Researcher: The target is a cupin domain-containing protein from Christensenella: MVRKELIHKTLEKCCDGNGVANIAYWLSDEENSPNLNMVATLSIAPGDSVGDHVHTGEAELYFIQKGEGEYHDNGKTYTVVPGDVVMCYDGDSHGIISTGSEDLVFHAVIVAS

The starting nanobody, numbered sequentially like the target, is: EVQLVESGGGLVRAGGSLRLSCAASLRTVGYRNYQIGWFRQDPGKEREFVAAIRKNNGPTSYPDSVKGRFTISKDNARNAVYLQMNNLKPEDTAVYYCAVAPFWSRSAAGYEYWGQGTQVTVSS

Predicted complex (target, then binder):
């Protein structure tokens, strides 16, 4: 199958974060492979965030495409820039804040464990 | 399209129990492990978070006001979520709403889809 147009949504206070996250799902639930829980692109304006949260029975990675972020990894803080990859393992907590002057854009993949 | 239908509300004496049910029908969501929650509302007040559960896997979540008394559970074969409410108090009297969020949230703002609500009344 080929999808030509992504599925766009606007999410307020994503994971009890600040402001708005714009999400473009690459695939719907029915189009995902059994072990793909989500594949999407997120865009977050400066000062906005995805709040800290725990993954269970799944793991999540981000590939940072644009902008700058502060990434939270089990209470540790990292600066992330384009080209960086971050990984939240099953049972771990993470979140991310858009800290640059332009939108933070990253691709997110959630895989079932 | 999403349809959420609550049931199981009613009148109960303080110290009693009720079980609420939420029948959820979701067609297109980009994240399989979305969150189903319960909120409650008194007239003229904001909706208060009560409980949440992930569709597939994840921790349950409760505020301190109901922790240990309320239990959220799911039956994926029936596409249903339940709220078991034990040791009910008069302050638990409210309209209870089932809701769906794409991601983890305790805030009503994070929930996109809402049921019509079911009344719970706890008498002294």
């Amino acid at each position: 199958m080929v999808r030509k147009e992504l599925i766009h949504k606007t999410l307020e206070k994503c994971c009890d974060g600040n402001g708005v996250a714009n999400i473009a799902y690459w695939l719907s639930d029915e189009e995902n492979s059994p072990n793909l829980n989500m594949v999407a692109t997120l865009s977050i304006a400066p000062g906005d965030s995805v709040g800290d949260h725990v993954h269970t029975g799944e793991a999540e990675l981000y590939f940072i495409q644009k902008g700058e972020g502060e990434y939270h990894d089990n209470g540790k803080t990292y600066t992330v820039v384009p080209g960086d990859v971050v990984m939240c393992y099953d049972g771990d907590s993470h979140g991310i804040i858009s800290t640059g002057s332009e939108d933070l854009v990253f691709h997110a993949v959630i895989v079932a464990s | 399209e999403v349809q959420l239908v609550e049931s199981g509300g009613g009148l109960v004496r303080a110290g009693g129990s009720l079980r609420l049910s939420c029948a959820a029908s979701l067609r297109t969501v980009g994240y399989r492990n979305y969150q189903i929650g319960w909120f409650r509302q008194d007239p003229g007040k904001e909706r208060e978070f009560v409980a949440a559960i992930r569709k597939n896997n994840g921790p349950t979540s409760y505020p301190d006001s109901v922790k240990g008394r309320f239990t959220i559970s799911k039956d994926n074969a029936r596409n249903a979520v339940y709220l078991q409410m034990n040791n009910l108090k008069p302050e638990d009297t409210a309209v209870y709403y089932c809701a769906v969020a794409p991601f983890w949230s305790r805030s009503a703002a994070g929930y996109e889809y809402w049921g019509q609500g079911t009344q719970v009344t706890v008498s002294s």

Modeller: All structures and effects here are computed predictions, with no experimental confirmation.

Researcher: What do P102V and A109G do in the binder's CDR3?

Modeller: Pro102 rests against target Leu11, and Ala109 grazes target Glu12 and Lys13. The mutant is predicted to bind far more weakly. It has no reliable placement, so contacts cannot explain the loss.

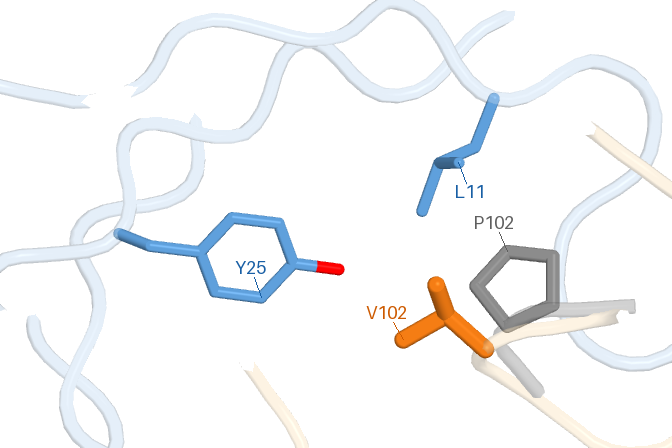
P102V near target Leu11 and Tyr25, with the old side chain gray, the new one orange and target residues blue. The close-ups each come from a single predicted structure, whose polar contacts are dashed; the description keeps to bonds found in a majority of the models.

Researcher: What about R27W, G30K and F103Y?

Modeller: In CDR1, Arg27 brushes target Glu30, and Gly30 skims target residues including Tyr25 and Met38. CDR3's Phe103 nestles among target Leu11, Cys14, Cys15, Ile23 and Met38. Predicted binding weakens sharply, with no dependable pose. That nonpolar pocket may dislike a hydroxyl, though any of the mutations could be responsible.

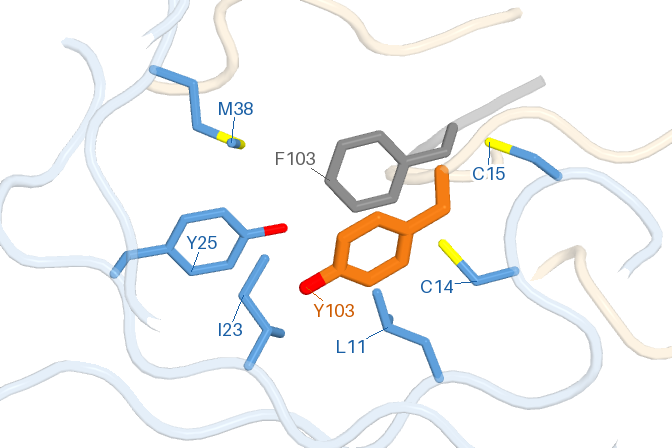
F103Y among target Leu11, Cys14, Cys15, Ile23 and Met38.

Researcher: And Y31H, R54Y and P59L?

Modeller: CDR1's Tyr31 contacts target Asn37, Met38 and Ile110 and hydrogen-bonds to target Glu58. In CDR2, Arg54 and Pro59 graze target Val54 and Thr56, respectively. This mutant is predicted to bind much more weakly, and its placement is uncertain. Histidine may fill tyrosine's space poorly.

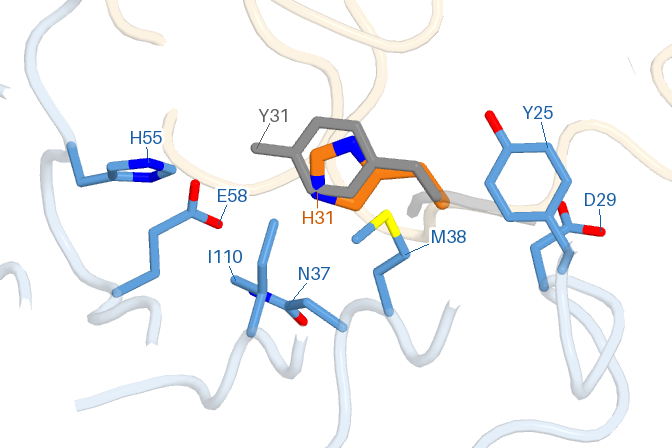
Y31H near target Asn37, Met38, Glu58 and Ile110.

Researcher: Suppose R54Y comes with Y31Q and F103L?

Modeller: That replaces the rings flanking target Met38, plus the light contact with target Val54. The combination is predicted to weaken binding greatly. No clear pose emerges, perhaps because aromatic packing is lost.

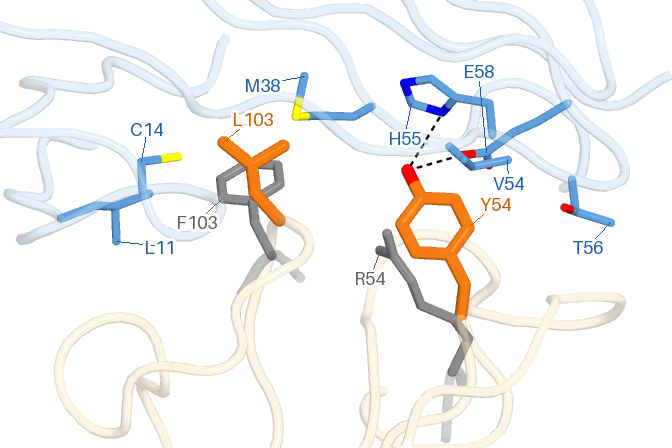
F103L and R54Y with target Leu11, Met38 and Val54.

Researcher: How about R32N, N57S and W104S?

Modeller: CDR1's Arg32 hydrogen-bonds to the target backbone at Asp29 and around Pro34. CDR2's Asn57 brushes target Thr56, and CDR3's Trp104 lies against target Cys15 and Asp16. Modelled binding is far weaker, without a settled pose. Shorter side chains probably cannot match the reach of arginine and tryptophan.

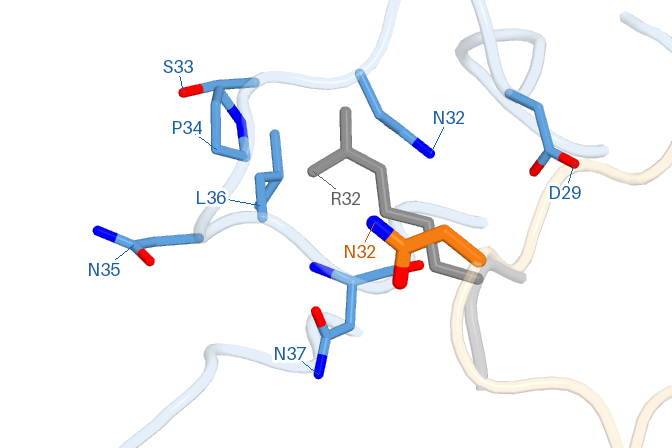
R32N near target Asp29, Asn32, Pro34 and Asn37.

Researcher: What happens with R54E and A109G?

Modeller: Arg54 only grazes target Val54, as Ala109 does target Glu12 and Lys13. The mutant is predicted to bind more tightly and becomes the parent sequence. Gly109 forms a backbone hydrogen bond with target Glu12, perhaps because losing the methyl allows a closer approach. Binder Glu54 sits near the like-charged target Glu58, which binder Tyr31 releases, so its contribution is unclear.

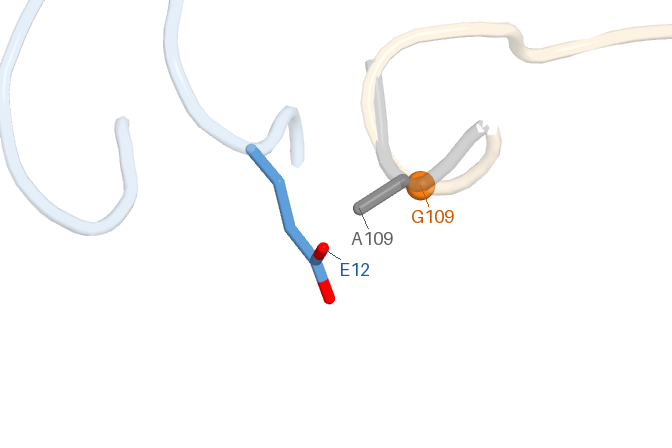
A109G beside target Glu12.

Researcher: What does S105L do on this parent sequence?

Modeller: CDR3's Ser105 hydrogen-bonds to the backbone of target Glu12 and Lys13. This mutation alone is predicted to weaken binding severely, leaving no reliable pose. Leucine lacks the hydroxyl and is probably too bulky here.

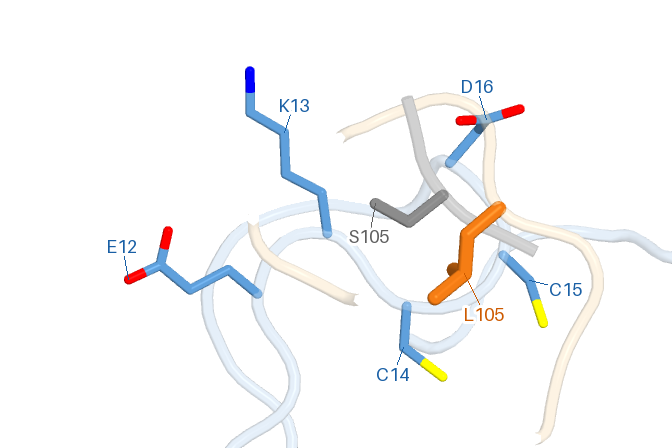
S105L near target Glu12, Lys13 and Asp16.

Researcher: And E112K?

Modeller: CDR3's Glu112 lies against target Lys9 and Leu11 and hydrogen-bonds to target Tyr25. The mutant is predicted to bind far more weakly and cannot be placed confidently. Reversing the charge likely repels target Lys9.

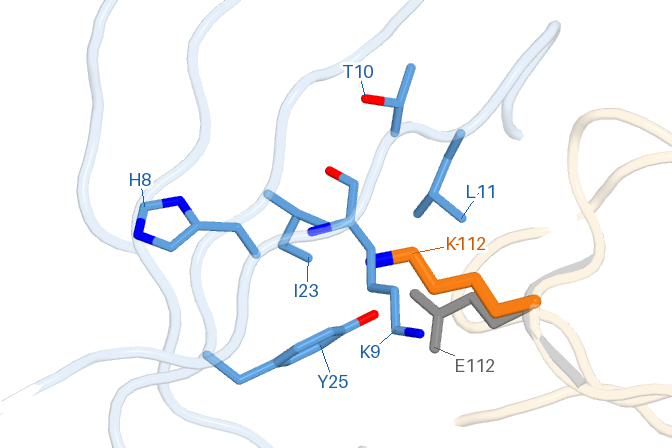
E112K near target Lys9, Leu11 and Tyr25.

Researcher: What of Y31I, W104A and G109I?

Modeller: Tyr31 now contacts target Tyr25 and Met38, Trp104 covers target Cys15 and Asp16, and Gly109 bonds to target Glu12. Predicted binding falls steeply, with no convincing arrangement. Lost ring packing and crowding at binder position 109 are both plausible causes.

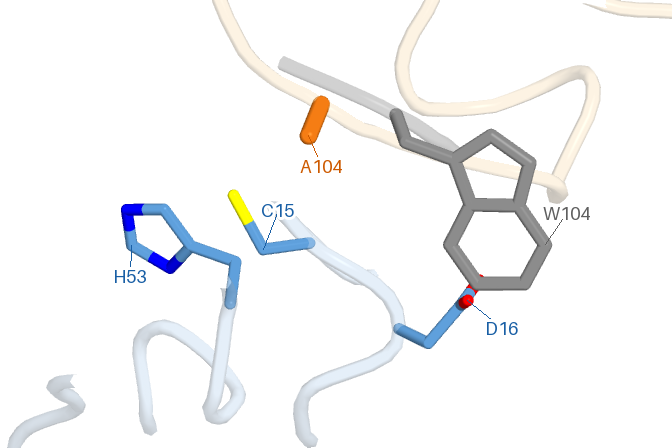
W104A near target Cys15, Asp16 and His53.

Researcher: How does T28G fare in CDR1?

Modeller: Thr28 makes only glancing contact with target Ser28. The mutation is predicted to strengthen binding and joins the parent sequence. The Gly28 backbone hydrogen-bonds to Asp29 and Glu30 in a target helix, possibly helped by glycine's flexibility.

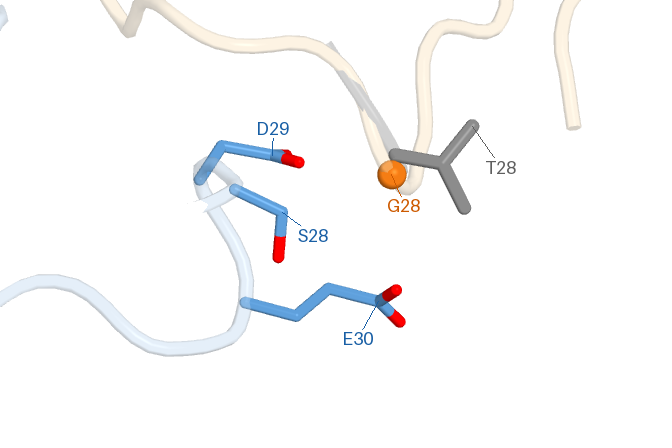
T28G beside target Ser28, Asp29 and Glu30.

Researcher: What about N57G, P102V and G110A?

Modeller: Asn57 hydrogen-bonds to the backbone of target Thr56, Pro102 meets target Leu11, and CDR3's Gly110 skims target Leu11 and Glu12. Predicted binding is about the same, so the parent sequence stays. Gly57 loses contact and Val102 touches only lightly. New bonds from binder Asn56 to target Thr56 and binder Ala110 to target Glu12 may compensate.

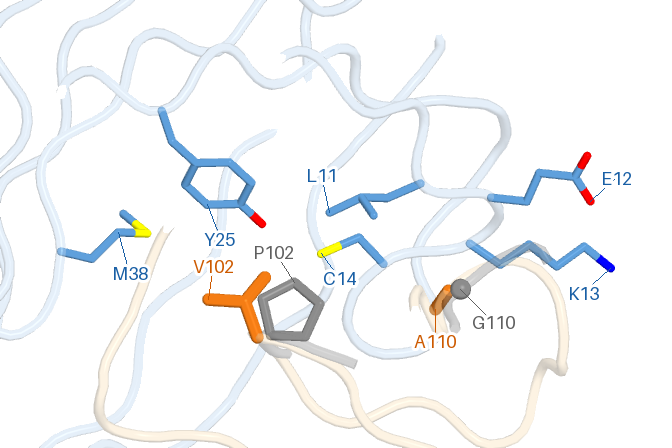
G110A and P102V with target Leu11, Glu12, Tyr25 and Met38.

Researcher: And G110A alone?

Modeller: Gly110 again starts in light contact with target Leu11 and Glu12. Computed binding is essentially unchanged, and the mutation is not kept. The methyl seems tolerated, but Ala110's backbone bond to target Glu12 brings no evident gain.

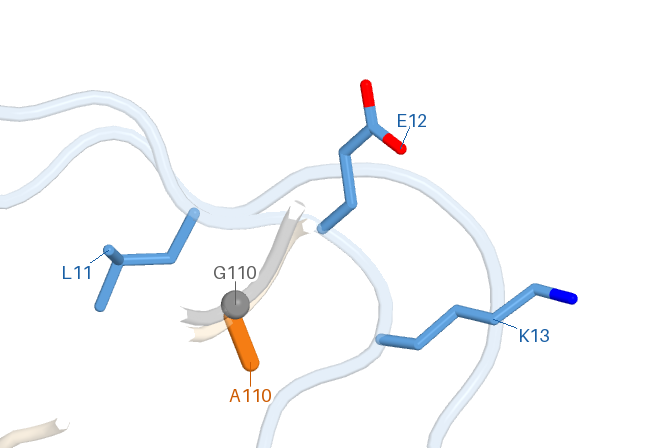
G110A beside target Leu11, Glu12 and Lys13.

Researcher: What if Q35E and P59G accompany G110A?

Modeller: Neither CDR1's Gln35 nor CDR2's Pro59 touches the target consistently, and Gly110 only skims it. The mutant is predicted to bind much more weakly, with an uncertain pose. Contacts do not explain this. Since G110A alone is neutral, the other mutations may disturb the loops' shape.

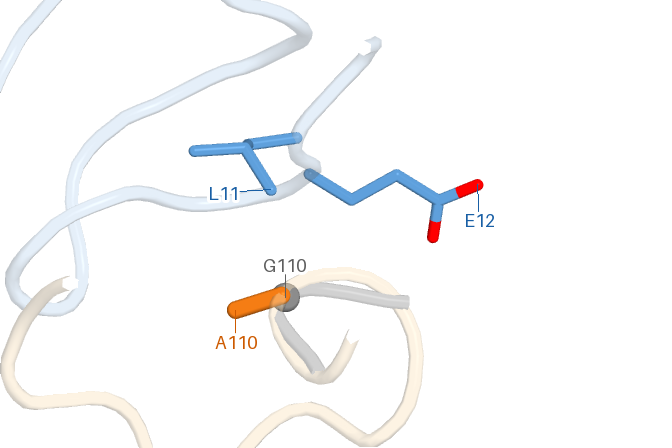
G110A near target Leu11 and Glu12.

Researcher: What does V29Y do?

Modeller: CDR1's Val29 hydrogen-bonds through its backbone to target Asp29. Tyrosine is predicted to weaken binding greatly. The binder shifts, Tyr29 only grazes that aspartate, and binder Gly28 and Arg32 lose bonds to it, although binder Tyr113 gains one. The ring probably does not fit the original loop arrangement.

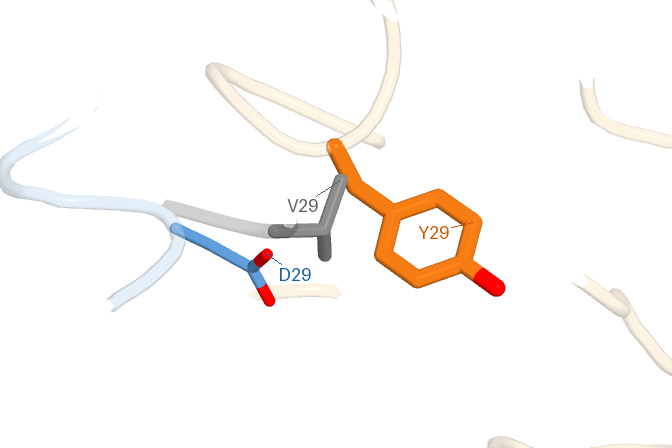
V29Y beside target Asp29.

Researcher: How about G28T, A101G and P102V?

Modeller: Gly28 bonds to target Asp29 and Glu30, CDR3's Ala101 has no lasting contact, and Pro102 rests on target Leu11. This mutant is predicted to bind more tightly and becomes the parent sequence.

In a shifted pose, Val102 meets target Met38, and binder Thr28 and Tyr34 hydrogen-bond to target Asp29, which binder Val29 releases. Binder Lys55 gains a salt bridge to target Glu58. A more flexible CDR3 may permit this, but P102V brings no gain in earlier combinations, so no single mutation earns the credit.

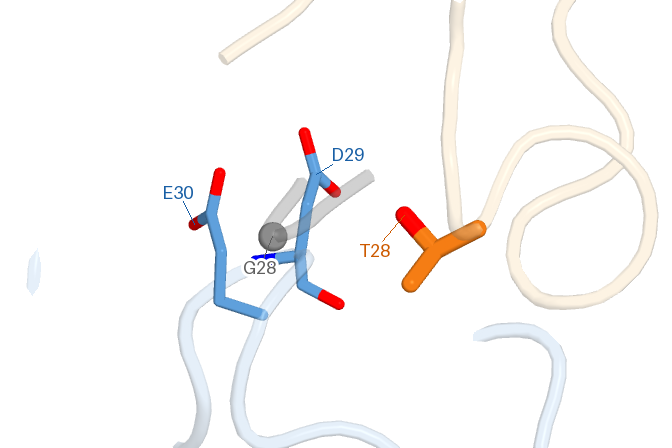
G28T beside target Asp29 and Glu30.

Researcher: What about the reversions E54R, V102P and G109A?

Modeller: Glu54 now bonds to the backbone of target Val54, Val102 contacts target Met38, and Gly109 pairs with target Glu12. Together the reversions are predicted to weaken binding sharply, leaving no trustworthy pose. The shifted arrangement may depend on one or more of the replaced residues.

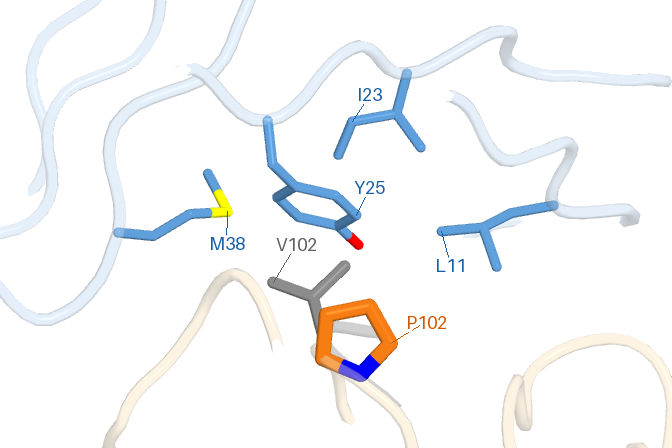
V102P near target Leu11, Ile23, Tyr25 and Met38.

Researcher: And Y31F, S105N and G109L?

Modeller: Tyr31 now lacks a stable contact, Ser105 bonds to target Glu12 and Lys13, and Gly109 to that same glutamate. Expected binding is far weaker, with the pose unresolved. Larger residues at binder positions 105 and 109 may push CDR3 off the target backbone.

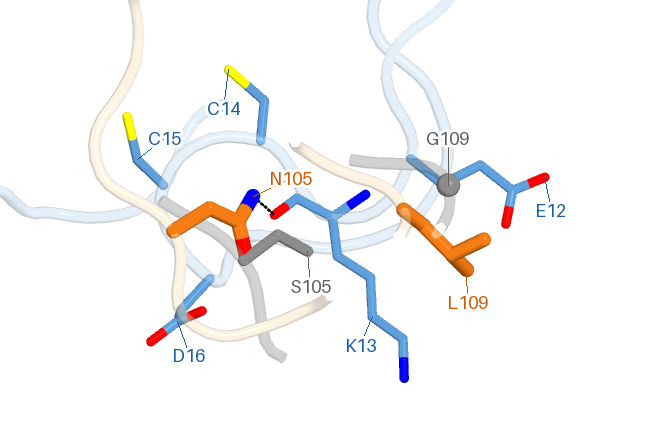
S105N and G109L near target Glu12, Lys13 and Cys14.

Researcher: What do W104M and R106N do?

Modeller: Trp104 covers target Cys15 and Asp16, and its neighbour Arg106 forms a salt bridge with that aspartate. The mutant is predicted to bind far more weakly and finds no definite placement. Losing both the broad ring and the charge pair is a likely cause.

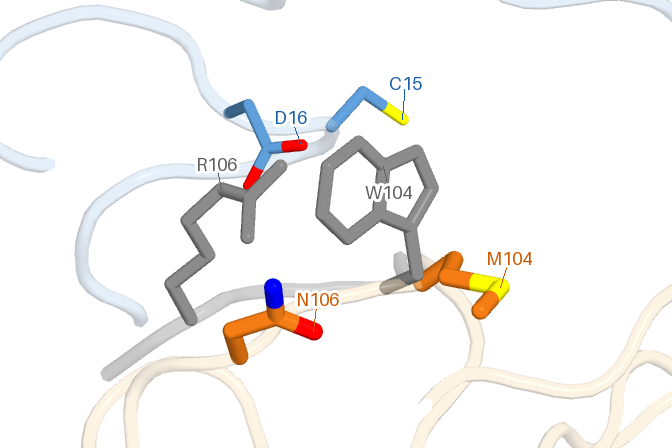
W104M and R106N beside target Cys15 and Asp16.

Researcher: And K55H with W104V?

Modeller: CDR2's Lys55 pairs with target Glu58, while Trp104 lies on target Cys15 and Asp16. The pair is predicted to weaken binding greatly. The binder moves, His55 only brushes target Thr56 and Glu58, Val104 scarcely reaches target Cys15, and binder Phe103 leaves target Leu11. Both replacements are probably too short, and histidine is mostly uncharged.

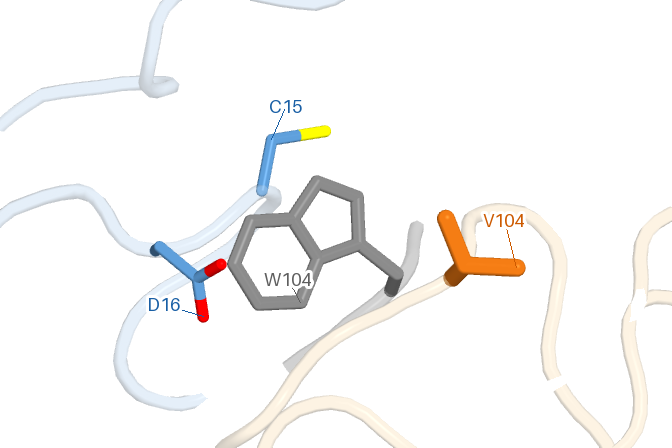
W104V beside target Cys15 and Asp16.

Researcher: Which design is best overall?

Modeller: The one carrying R54E, A101G, P102V and A109G, which is predicted to bind far more tightly than the start, in a confident pose: EVQLVESGGGLVRAGGSLRLSCAASLRTVGYRNYQIGWFRQDPGKEREFVAAIEKNNGPTSYPDSVKGRFTISKDNARNAVYLQMNNLKPEDTAVYYCAVGVFWSRSAGGYEYWGQGTQVTVSS

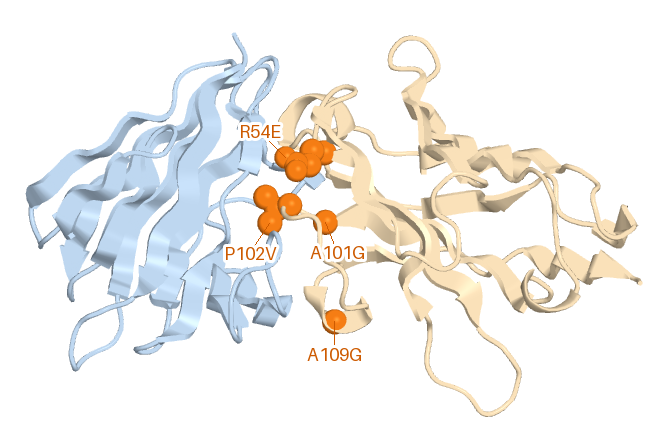
The final complex, with the target pale blue, the binder pale orange and side chains that differ from the start as orange spheres.

Researcher: What does this target want from a binder?

Modeller: The predictions favor a CDR3 that hugs the target from Lys9 to Asp16. That means aromatic Phe103 against target Leu11, Cys14 and Cys15, broad Trp104 over target Cys15 and Asp16, and small Ser105 and Gly109 bonding to the target backbone around Glu12. Nonpolar Val102, alongside Gly101, reaches target Met38.

They also favor complementary charges: binder Glu112 with target Lys9, binder Arg106 with target Asp16, binder Lys55 with target Glu58, and binder Arg32 with target Asp29. Binder Glu54 and Asn56 add hydrogen bonds to the target backbone.

Single mutations argue against bulk at binder positions 29 and 105 and positive charge at 112. Combined mutations suggest, less certainly, avoiding large residues at binder position 109 and replacements of binder Tyr31, Phe103 or Trp104.